# Shaping an antibody Fv against cerato-platanin

A single tryptophan stands out in this site on cerato-platanin, a protein from Ceratocystis fimbriata f. sp. platani. The site is mostly loops, mixing nonpolar side chains with acidic ones and exposed backbone.

Target sequence: VSISYDPIYAADLSMGSVACSNGDHGLMAQYPTLGEVPGFPNVGGIPDIAGWDSPSCGTCWKVTIPNGNSIFIRGVDSGRGGFNVNPTAFTKLVGSTEAGRVDNVNYVQVDLSNCINGAN

Starting Fv: VH: QVQLVQSGAEVKKPGASVKVSCKASGYTFTTVILHWVRQAPGQGLEWMGRIFVGTGRTKYAPRLQDRVTMTRDTSTSTVYMELSSLRSEDTAVYYCARVLYKKYYGYYAIDYWGQGTTVTVSS VL: DVVMTQSPLSLPVTLGQPASISCKSSQSLYGRYGPGLLNWFQQRPGQSPRRLIYKASERDSGVPDRFSGSGSGTDFTLKISRVEAEDVGVYYCMQELRDPDTFGQGTRLEIK

Structure prediction before any mutation:
Amino acid sequence: VSISYDPIYAADLSMGSVACSNGDHGLMAQYPTLGEVPGFPNVGGIPDIAGWDSPSCGTCWKVTIPNGNSIFIRGVDSGRGGFNVNPTAFTKLVGSTEAGRVDNVNYVQVDLSNCINGAN
Amino acid sequence: QVQLVQSGAEVKKPGASVKVSCKASGYTFTTVILHWVRQAPGQGLEWMGRIFVGTGRTKYAPRLQDRVTMTRDTSTSTVYMELSSLRSEDTAVYYCARVLYKKYYGYYAIDYWGQGTTVTVSS
Amino acid sequence: DVVMTQSPLSLPVTLGQPASISCKSSQSLYGRYGPGLLNWFQQRPGQSPRRLIYKASERDSGVPDRFSGSGSGTDFTLKISRVEAEDVGVYYCMQELRDPDTFGQGTRLEIK
């Protein structure tokens, strides 16, 4: 899959505007904005969230690009078949936003503590 | 059906506090966000803050955060907004407004408003 | 905060004529699910606001089809095809993409 970034995933984004809003697996009841999600700014759309109320909402993923760099991303939205993340997280992983997108990304679900404890 | 009924009008002096209630009825035990919005005479709408009724978690407008407190009493289905250190510029109609969950694509909007509570601050 | 700017602020209209109200946002309101995290409210004299339009163009239940919303990104429009006496009031746009929700200044519609 690929990873890209989207400025929409800023701290002030309403959780009501993403796939992990309400429902049984939604996050809005605890975190009304994206900035309140433990793991911010390392958040975004992930492949395993297909749409609203996905069972994969709030899950943590280790994302590794071809050069070996990795980051932990917490899923809050649909990635439409890939990762689409906060620009700060993308820059930390890739080094800049200039490329816009990186292909051939490996990913694996990991324990949530990696996203929460490692976000500082 | 959902109703939001607010407490009656208040007249206050500068420096006092006011506490406005908003009683919800006709809703099920789902997570509800209540917003408070005020409107000074002849002016537009100003967002004051919101509360998640189920958890009590709040966020306030930065201009007001030092003076506003929002709480809830789940046993009476009532939310309160308290504004302290009142000034003449706080004269306004205060509304509570509710966001209902939409099941389709997580869409949310303010879609029901209380009747409004007039607060007059005069010396 | 996202600044919402309405024009005109005062809109005198002859009965039966069309009316058009503009709302511009300081940031794009284009969301993951299309252009439409913009709402329009009507506040009749002495009443609480009522929602007319959500998702930029969707009429709320019970709203007459003479009301229509359009636009995306930063530019949005509310149109009334034929103004009626009961349409007198103040109209507000509101964005809900970014916390906090923010309103336009309002457009007062009056009958000439």
């Amino acid at each position: 899959v690929s990873i890209s970034y989207d400025p929409i995933y800023a701290a002030d984004l309403s959780m009501g505007s993403v796939a992990c809003s309400n429902g049984d697996h939604g996050l809005m009841a605890q975190y009304p904005t994206l900035g309140e999600v433990p793991g911010f700014p390392n958040v975004g759309g992930i492949p395993d969230i297909a749409g609203w109320d996905s069972p994969s909402c709030g899950t943590c993923w280790k994302v590794t690009i071809p050069n070996g760099n990795s980051i932990f991303i917490r899923g809050v939205d649909s990635g439409r078949g890939g990762f689409n993340v906060n620009p700060t997280a993308f820059t930390k992983l890739v080094g800049s936003t200039e490329a816009g997108r990186v292909d051939n990304v490996n990913y694996v679900q990991v324990d949530l503590s990696n996203c929460i404890n490692g976000a500082n | 059906q959902v109703q939001l009924v607010q407490s009656g009008a208040e007249v206050k002096k500068p420096g006092a506090s006011v506490k406005v209630s908003c009683k919800a009825s006709g809703y099920t035990f789902t997570t509800v966000i209540l917003h408070w919005v005020r409107q000074a005479p002849g002016q537009g709408l100003e967002w004051m803050g919101r509360i998640f009724v189920g958890t009590g978690r709040t966020k306030y407008a930065p201009r007001l955060q030092d003076r506003v407190t929002m709480t809830r009493d789940t046993s009476t289905s009532t939310v309160y907004m308290e504004l302290s250190s009142l000034r003449s510029e706080d004269t306004a109609v205060y509304y509570c407004a509710r966001v209902l969950y939409k099941k389709y694509y997580g869409y949310y909007a303010i879609d029901y408003w209380g009747q409004g509570t007039t607060v007059t601050v005069s010396s | 905060d996202v600044v919402m700017t309405q024009s005109p602020l005062s809109l005198p209209v002859t009965l039966g004529q069309p009316a058009s109200i503009s709302c511009k946002s300081s940031q794009s309101l284009y969301g993951r699910y299309g252009p439409g995290l913009l709402n329009w409210f009507q506040q009749r004299p002495g009443q609480s606001p009522r929602r007319l339009i959500y998702k930029a163009s969707e009429r709320d239940s019970g709203v007459p089809d003479r009301f229509s919303g359009s636009g995306s990104g930063t530019d949005f429009t509310l149109k009334i095809s034929r103004v009626e006496a009961e349409d007198v009031g103040v109209y507000y746009c509101m964005q809900e993409l970014r916390d906090p929700d923010t309103f336009g200044q309002g457009t007062r519609l009056e009958i000439k």

All structures and outcomes here are computed predictions, not laboratory measurements. Numbering runs sequentially along each chain instead of following an antibody scheme. Binder residues are marked VH or VL, and the incumbent is the best design so far.

At the start, VH R50 forms a salt bridge with target E36, VH F52 covers target M28, A29 and P32, and CDR-H3 lies against target N22. CDR-L1 reaches target D77, while CDR-L3 follows target D12 to S14.

## 1. VH K103->F + VL R98->K + VL D99->H

Placed in the starting design, VH K103->F + VL R98->K + VL D99->H shifts predicted binding sharply for the worse. In CDR-L3, VL R98 originally forms a salt bridge with target D12, and VL D99 pairs with that residue's backbone. VH K103, in CDR-H3, only grazes target W52. The variant cannot be placed reliably, and no single mutation can be blamed.

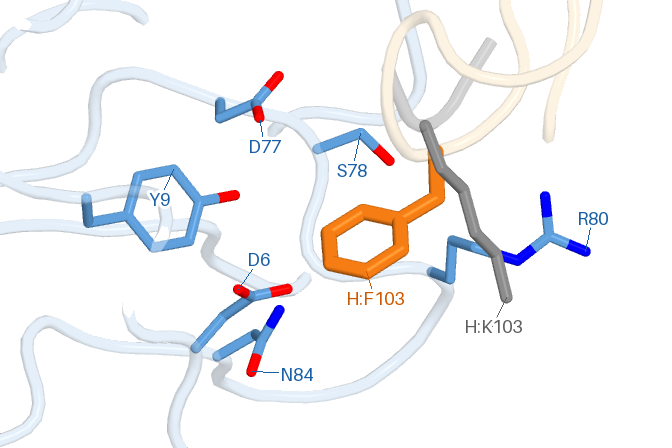
VH K103->F, with the old binder overlaid on the new pose: old side chain gray, new one orange, and target residues including Y9, D77 and R80 blue. These views use one predicted model apiece and draw its polar contacts as dashes; the description keeps to bonds found in a majority of the models.

## 2. VL R98->M

With VL R98->M alone, modelled binding deteriorates greatly. Besides pairing with target D12, the arginine hydrogen-bonds to the backbone of target I8 and rests against target I8 and L13. Methionine is long but lacks the charge and the hydrogen-bond donors, so these probably matter. The variant has no dependable pose to inspect.

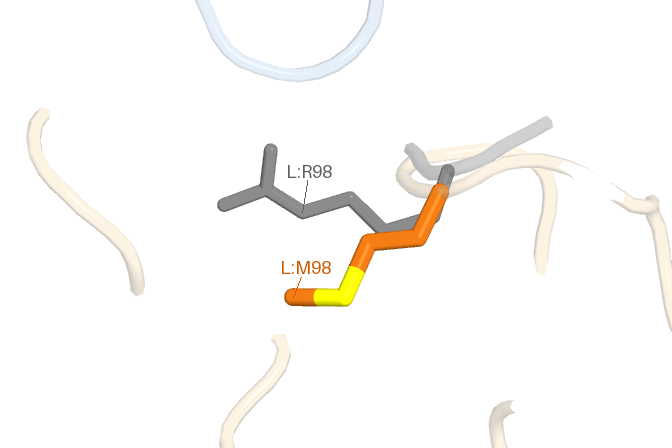
VL R98->M, with the old binder overlaid on the new pose and no target residue near enough to draw.

## 3. VL R32->H

According to the prediction, the VL R32->H variant binds worse than the incumbent. This CDR-L1 arginine forms a salt bridge with target D77 and hydrogen-bonds to target Y9 and the backbone of target S78, despite the nearby positive charge of target R80. Shorter and mostly neutral, histidine probably cannot span that network, although its placement is uncertain.

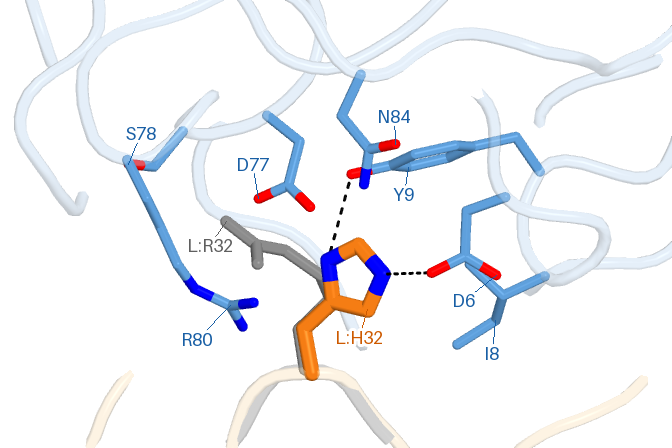
VL R32->H among target I8, Y9, D77, S78 and R80.

## 4. VL Y33->K + VL R98->K

Variant VL Y33->K + VL R98->K behaves in the model as a severely compromised binder. In CDR-L1, VL Y33 sits against target V18 and hydrogen-bonds to target D77. The lysines remove that ring and the forked head of VL R98, and no trustworthy pose emerges. Charge alone may be insufficient at VL 98, but lysine is never tested there by itself.

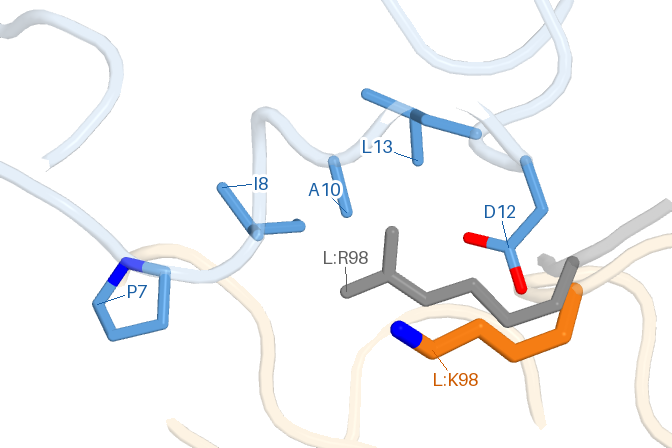
VL R98->K beside target I8, D12 and L13.

## 5. VH T55->I + VL Y30->F + VL G31->Y

Against the incumbent, VH T55->I + VL Y30->F + VL G31->Y likely ties on predicted binding. In CDR-H2, VH I55 settles on target A29 and Q30, where threonine hardly reached. In CDR-L1, VL Y31 meets target S17 and VL 30 still only brushes target I8. VL Y33 loses target V18, so gains and losses may cancel. The starting design stays.

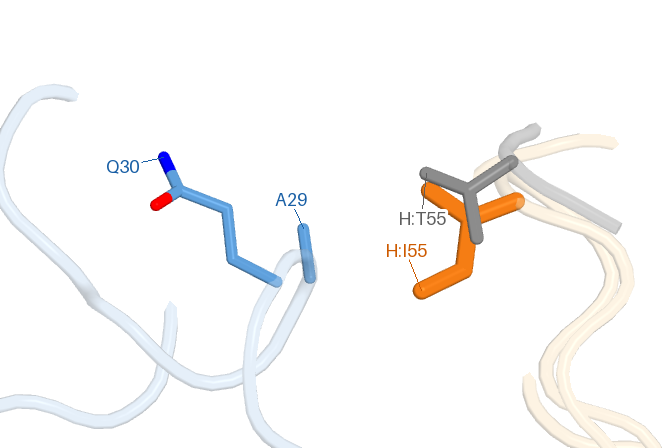
VH T55->I next to target A29 and Q30.

## 6. VH I33->M + VH Y105->S + VH Y108->F

Once VH I33->M + VH Y105->S + VH Y108->F is introduced, the computed interaction strengthens. In CDR-H1, VH M33 now packs against target M28, which isoleucine only skimmed. In CDR-H3, VH F108 stays on target G16, N22 and M28, but gives up tyrosine's hydrogen bond to target N22 and its contact with target S21. VH 105 remains at the fringe of target W52.

A better nonpolar fit around target M28 is plausible, though no mutation is isolated. All three are carried forward.

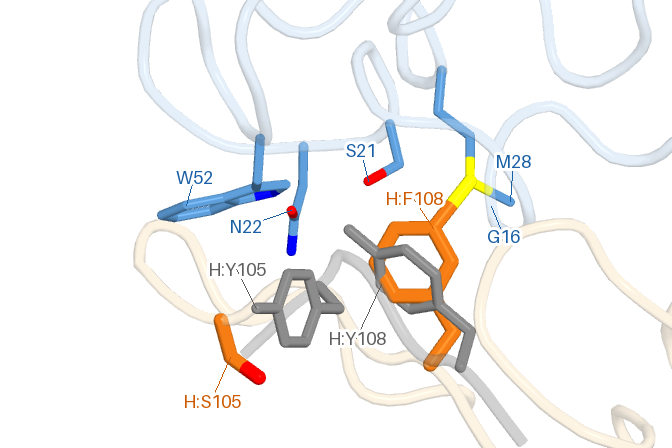
VH Y108->F and VH Y105->S with target G16, S21, N22, M28 and W52.

## 7. VL Y33->N + VL L97->S

Placed in the incumbent, VL Y33->N + VL L97->S gives a large unfavorable shift in predicted binding. VL N33 finds target A19 and the backbone of target V18 but lets go of target D77. In CDR-L3, VL S97 keeps the backbone pairing with target S14 but loses leucine's contact with target L13. VL R32 also parts from target I8 and Y9. Small polar side chains may leave this surface underfilled.

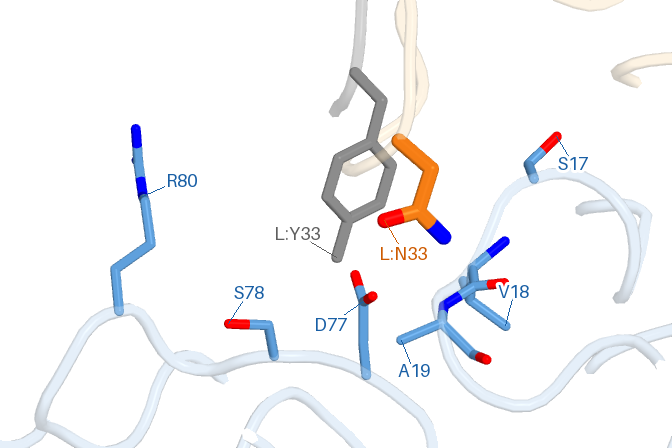
VL Y33->N near target V18, A19 and D77.

## 8. VH T55->K

With VH T55->K, modelled binding holds about steady. In this incumbent the threonine hydrogen-bonds to the backbone of target A29, whereas lysine merely grazes target Q30. That bond seems dispensable, or is offset by new contacts such as VH R57 against target Q30. Threonine stays.

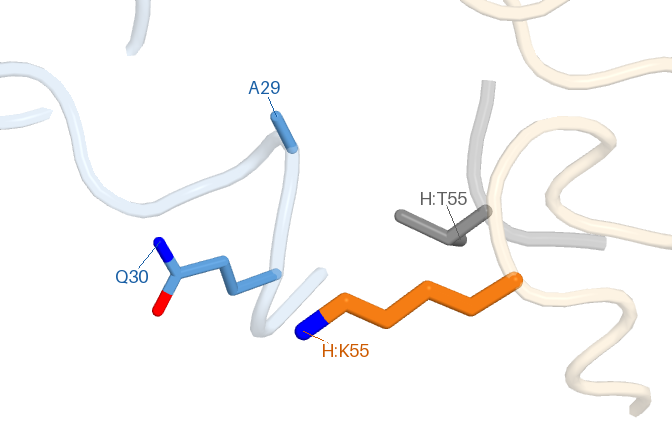
VH T55->K beside target A29 and Q30.

## 9. VH T55->V

According to the prediction, the VH T55->V variant binds much as the incumbent does. Valine has threonine's shape without its hydroxyl, so the bond to target A29 gives way to a faint touch. CDR-H3 contacts also rearrange. VH 55 appears tolerant of varied chemistry, and the incumbent is unchanged.

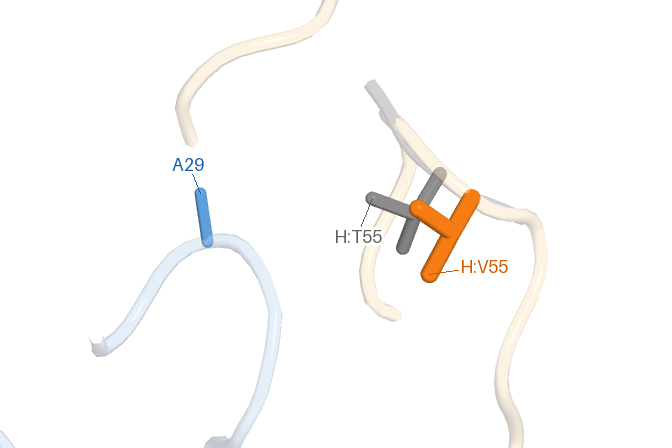
VH T55->V beside target A29.

## 10. VH R57->H + VH S105->V

Variant VH R57->H + VH S105->V behaves in the model as roughly equivalent to the incumbent. In CDR-H2, VH R57 has a salt bridge to target E36 and a hydrogen bond to the backbone of target Q30. Histidine instead hydrogen-bonds to target E36 and leans on target P32, while VH V105 closes onto target W52. Added packing may balance the lost charge pair. Neither mutation is kept.

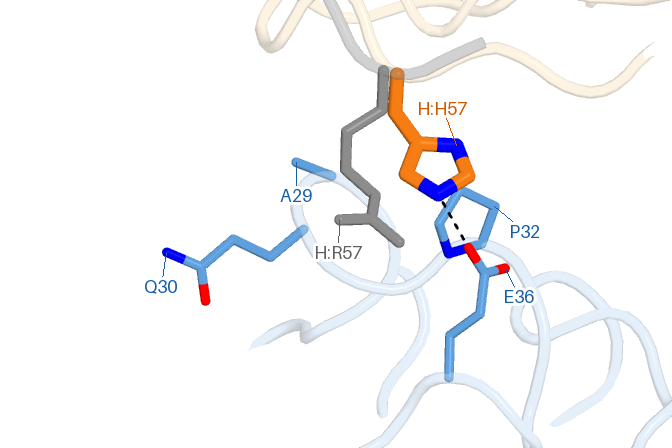
VH R57->H with target A29, Q30, P32 and E36.

## 11. VH K102->G + VL L97->F

Once VH K102->G + VL L97->F is introduced, the predicted interaction weakens greatly. VH 102, in CDR-H3, retains its backbone hydrogen bond to target N22. VL F97 keeps leucine's contacts and adds target I8 and S17, but VL R32 loses target I8 and VH R50 loses its salt bridge. The ring may crowd its neighbors, or glycine may loosen CDR-H3.

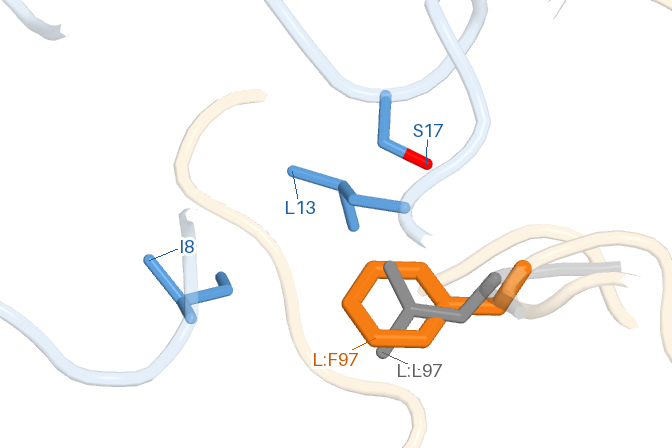
VL L97->F among target I8, L13 and S17.

## 12. VH Y101->L

Against the incumbent, VH Y101->L likely wins narrowly on predicted binding. The CDR-H3 tyrosine rests on target N22, whereas leucine only brushes target N22 and M28. The ring seems unnecessary, but the contacts do not explain the gain. The mutation is carried forward.

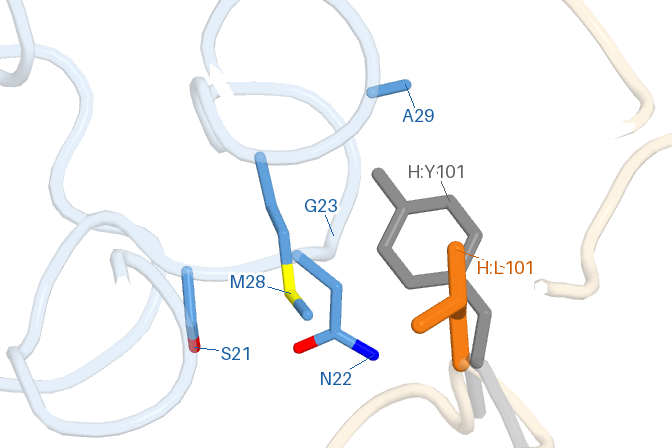
VH Y101->L near target N22, M28 and A29.

## 13. VH K102->L + VH G106->D + VL D99->L

Placed in the incumbent, VH K102->L + VH G106->D + VL D99->L shifts computed binding steeply downward. Both leucines preserve their predecessors' contacts. VH G106 lies lightly against target G16, S21 and W52, while aspartate finds no stable partner, and VL R32 loses target I8 and Y9. Replacing glycine could strain CDR-H3, but the effects cannot be separated.

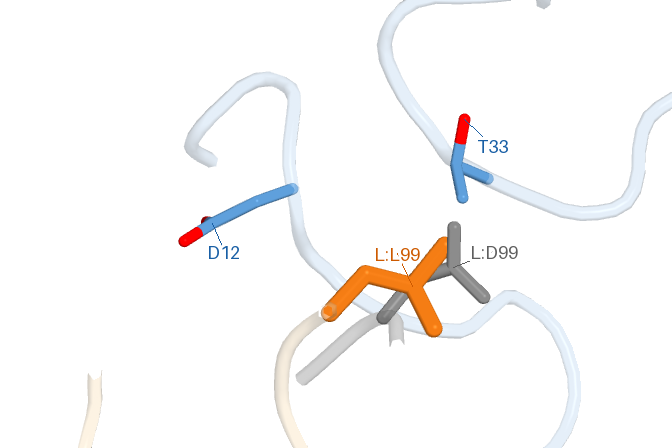
VL D99->L with target D12 and T33.

## 14. VH F52->I

With VH F52->I, modelled binding improves slightly. The CDR-H2 phenylalanine spans target M28, A29 and P32, and isoleucine keeps only the proline. Meanwhile VH L101 gains target A29 and the backbone of VH K103 bonds to target N22. The smaller side chain may give CDR-H3 room to settle. It joins the incumbent.

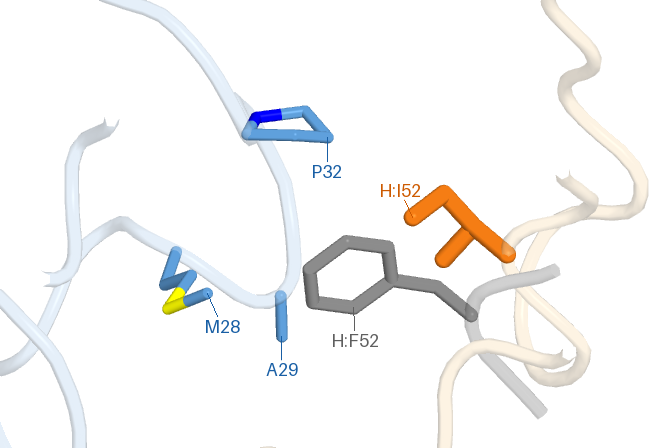
VH F52->I beside target M28, A29 and P32.

## 15. VH T55->S + VL Y30->Q

According to the prediction, the VH T55->S + VL Y30->Q variant binds better than the incumbent. Neither residue at VH 55 holds a lasting target contact here, and VL 30 only skims target I8 before and after. Polar side chains generally suit exposed edges, but the contacts leave this gain unexplained. Both mutations are kept.

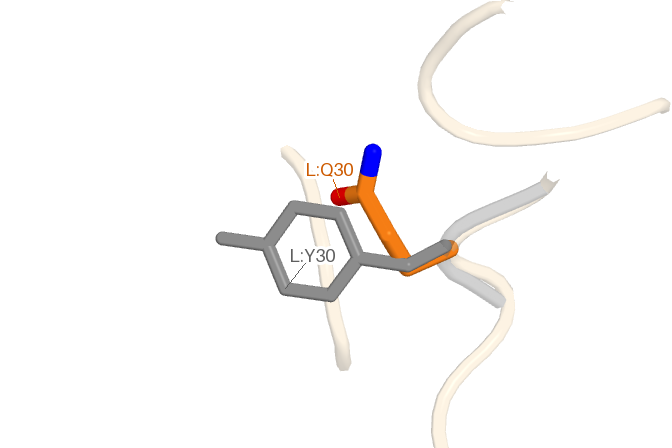
VL Y30->Q, with no target residue near enough to draw.

## 16. VH K102->L

Variant VH K102->L behaves in the model as a compromised binder. Lysine has no stable target contact in this incumbent. With leucine, the backbone there hydrogen-bonds to target N22, but VH R57 loses its bond to target Q30. These changes do not clearly explain the loss, so lysine may help indirectly, through charge or loop shape. It is retained.

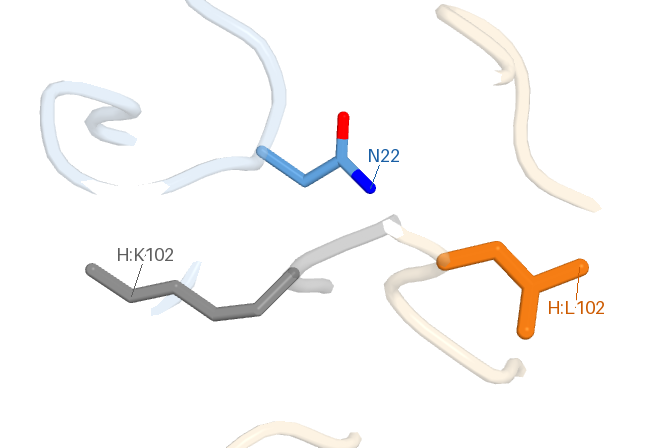
VH K102->L near target N22, with the old binder overlaid on the new pose.

## The best design and what the target wants

The design from round 15 is the best overall, predicted to bind far better than the start, with a confidently modelled interface. It carries VH I33->M + F52->I + T55->S + Y101->L + Y105->S + Y108->F, together with VL Y30->Q.

Final Fv: VH: QVQLVQSGAEVKKPGASVKVSCKASGYTFTTVMLHWVRQAPGQGLEWMGRIIVGSGRTKYAPRLQDRVTMTRDTSTSTVYMELSSLRSEDTAVYYCARVLLKKYSGYFAIDYWGQGTTVTVSS VL: DVVMTQSPLSLPVTLGQPASISCKSSQSLQGRYGPGLLNWFQQRPGQSPRRLIYKASERDSGVPDRFSGSGSGTDFTLKISRVEAEDVGVYYCMQELRDPDTFGQGTRLEIK

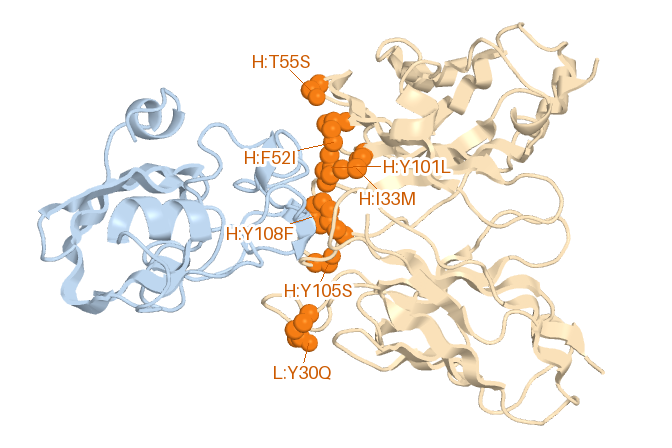
The final complex, with the target pale blue, the binder pale orange and side chains that differ from the start as orange spheres.

The predictions favor arginines at VL 32 and VL 98, where they pair with target D77 and D12 and bond to nearby backbone. Tyrosine at VL 33 and leucine at VL 97 also appear preferred, although that evidence comes from combined mutations.

On VH, they favor nonpolar side chains around target M28, A29 and P32: methionine at VH 33, phenylalanine at VH 108 and, by small margins, aliphatic residues over rings at VH 52 and VH 101. VH R50 and VH R57 pair with target E36, while VH 55 accepts varied side chains.

They argue against replacing either VL arginine, putting leucine at VH 102, or assuming that extra contacts mean tighter binding. Every predicted gain leaves the main VL contact residues intact.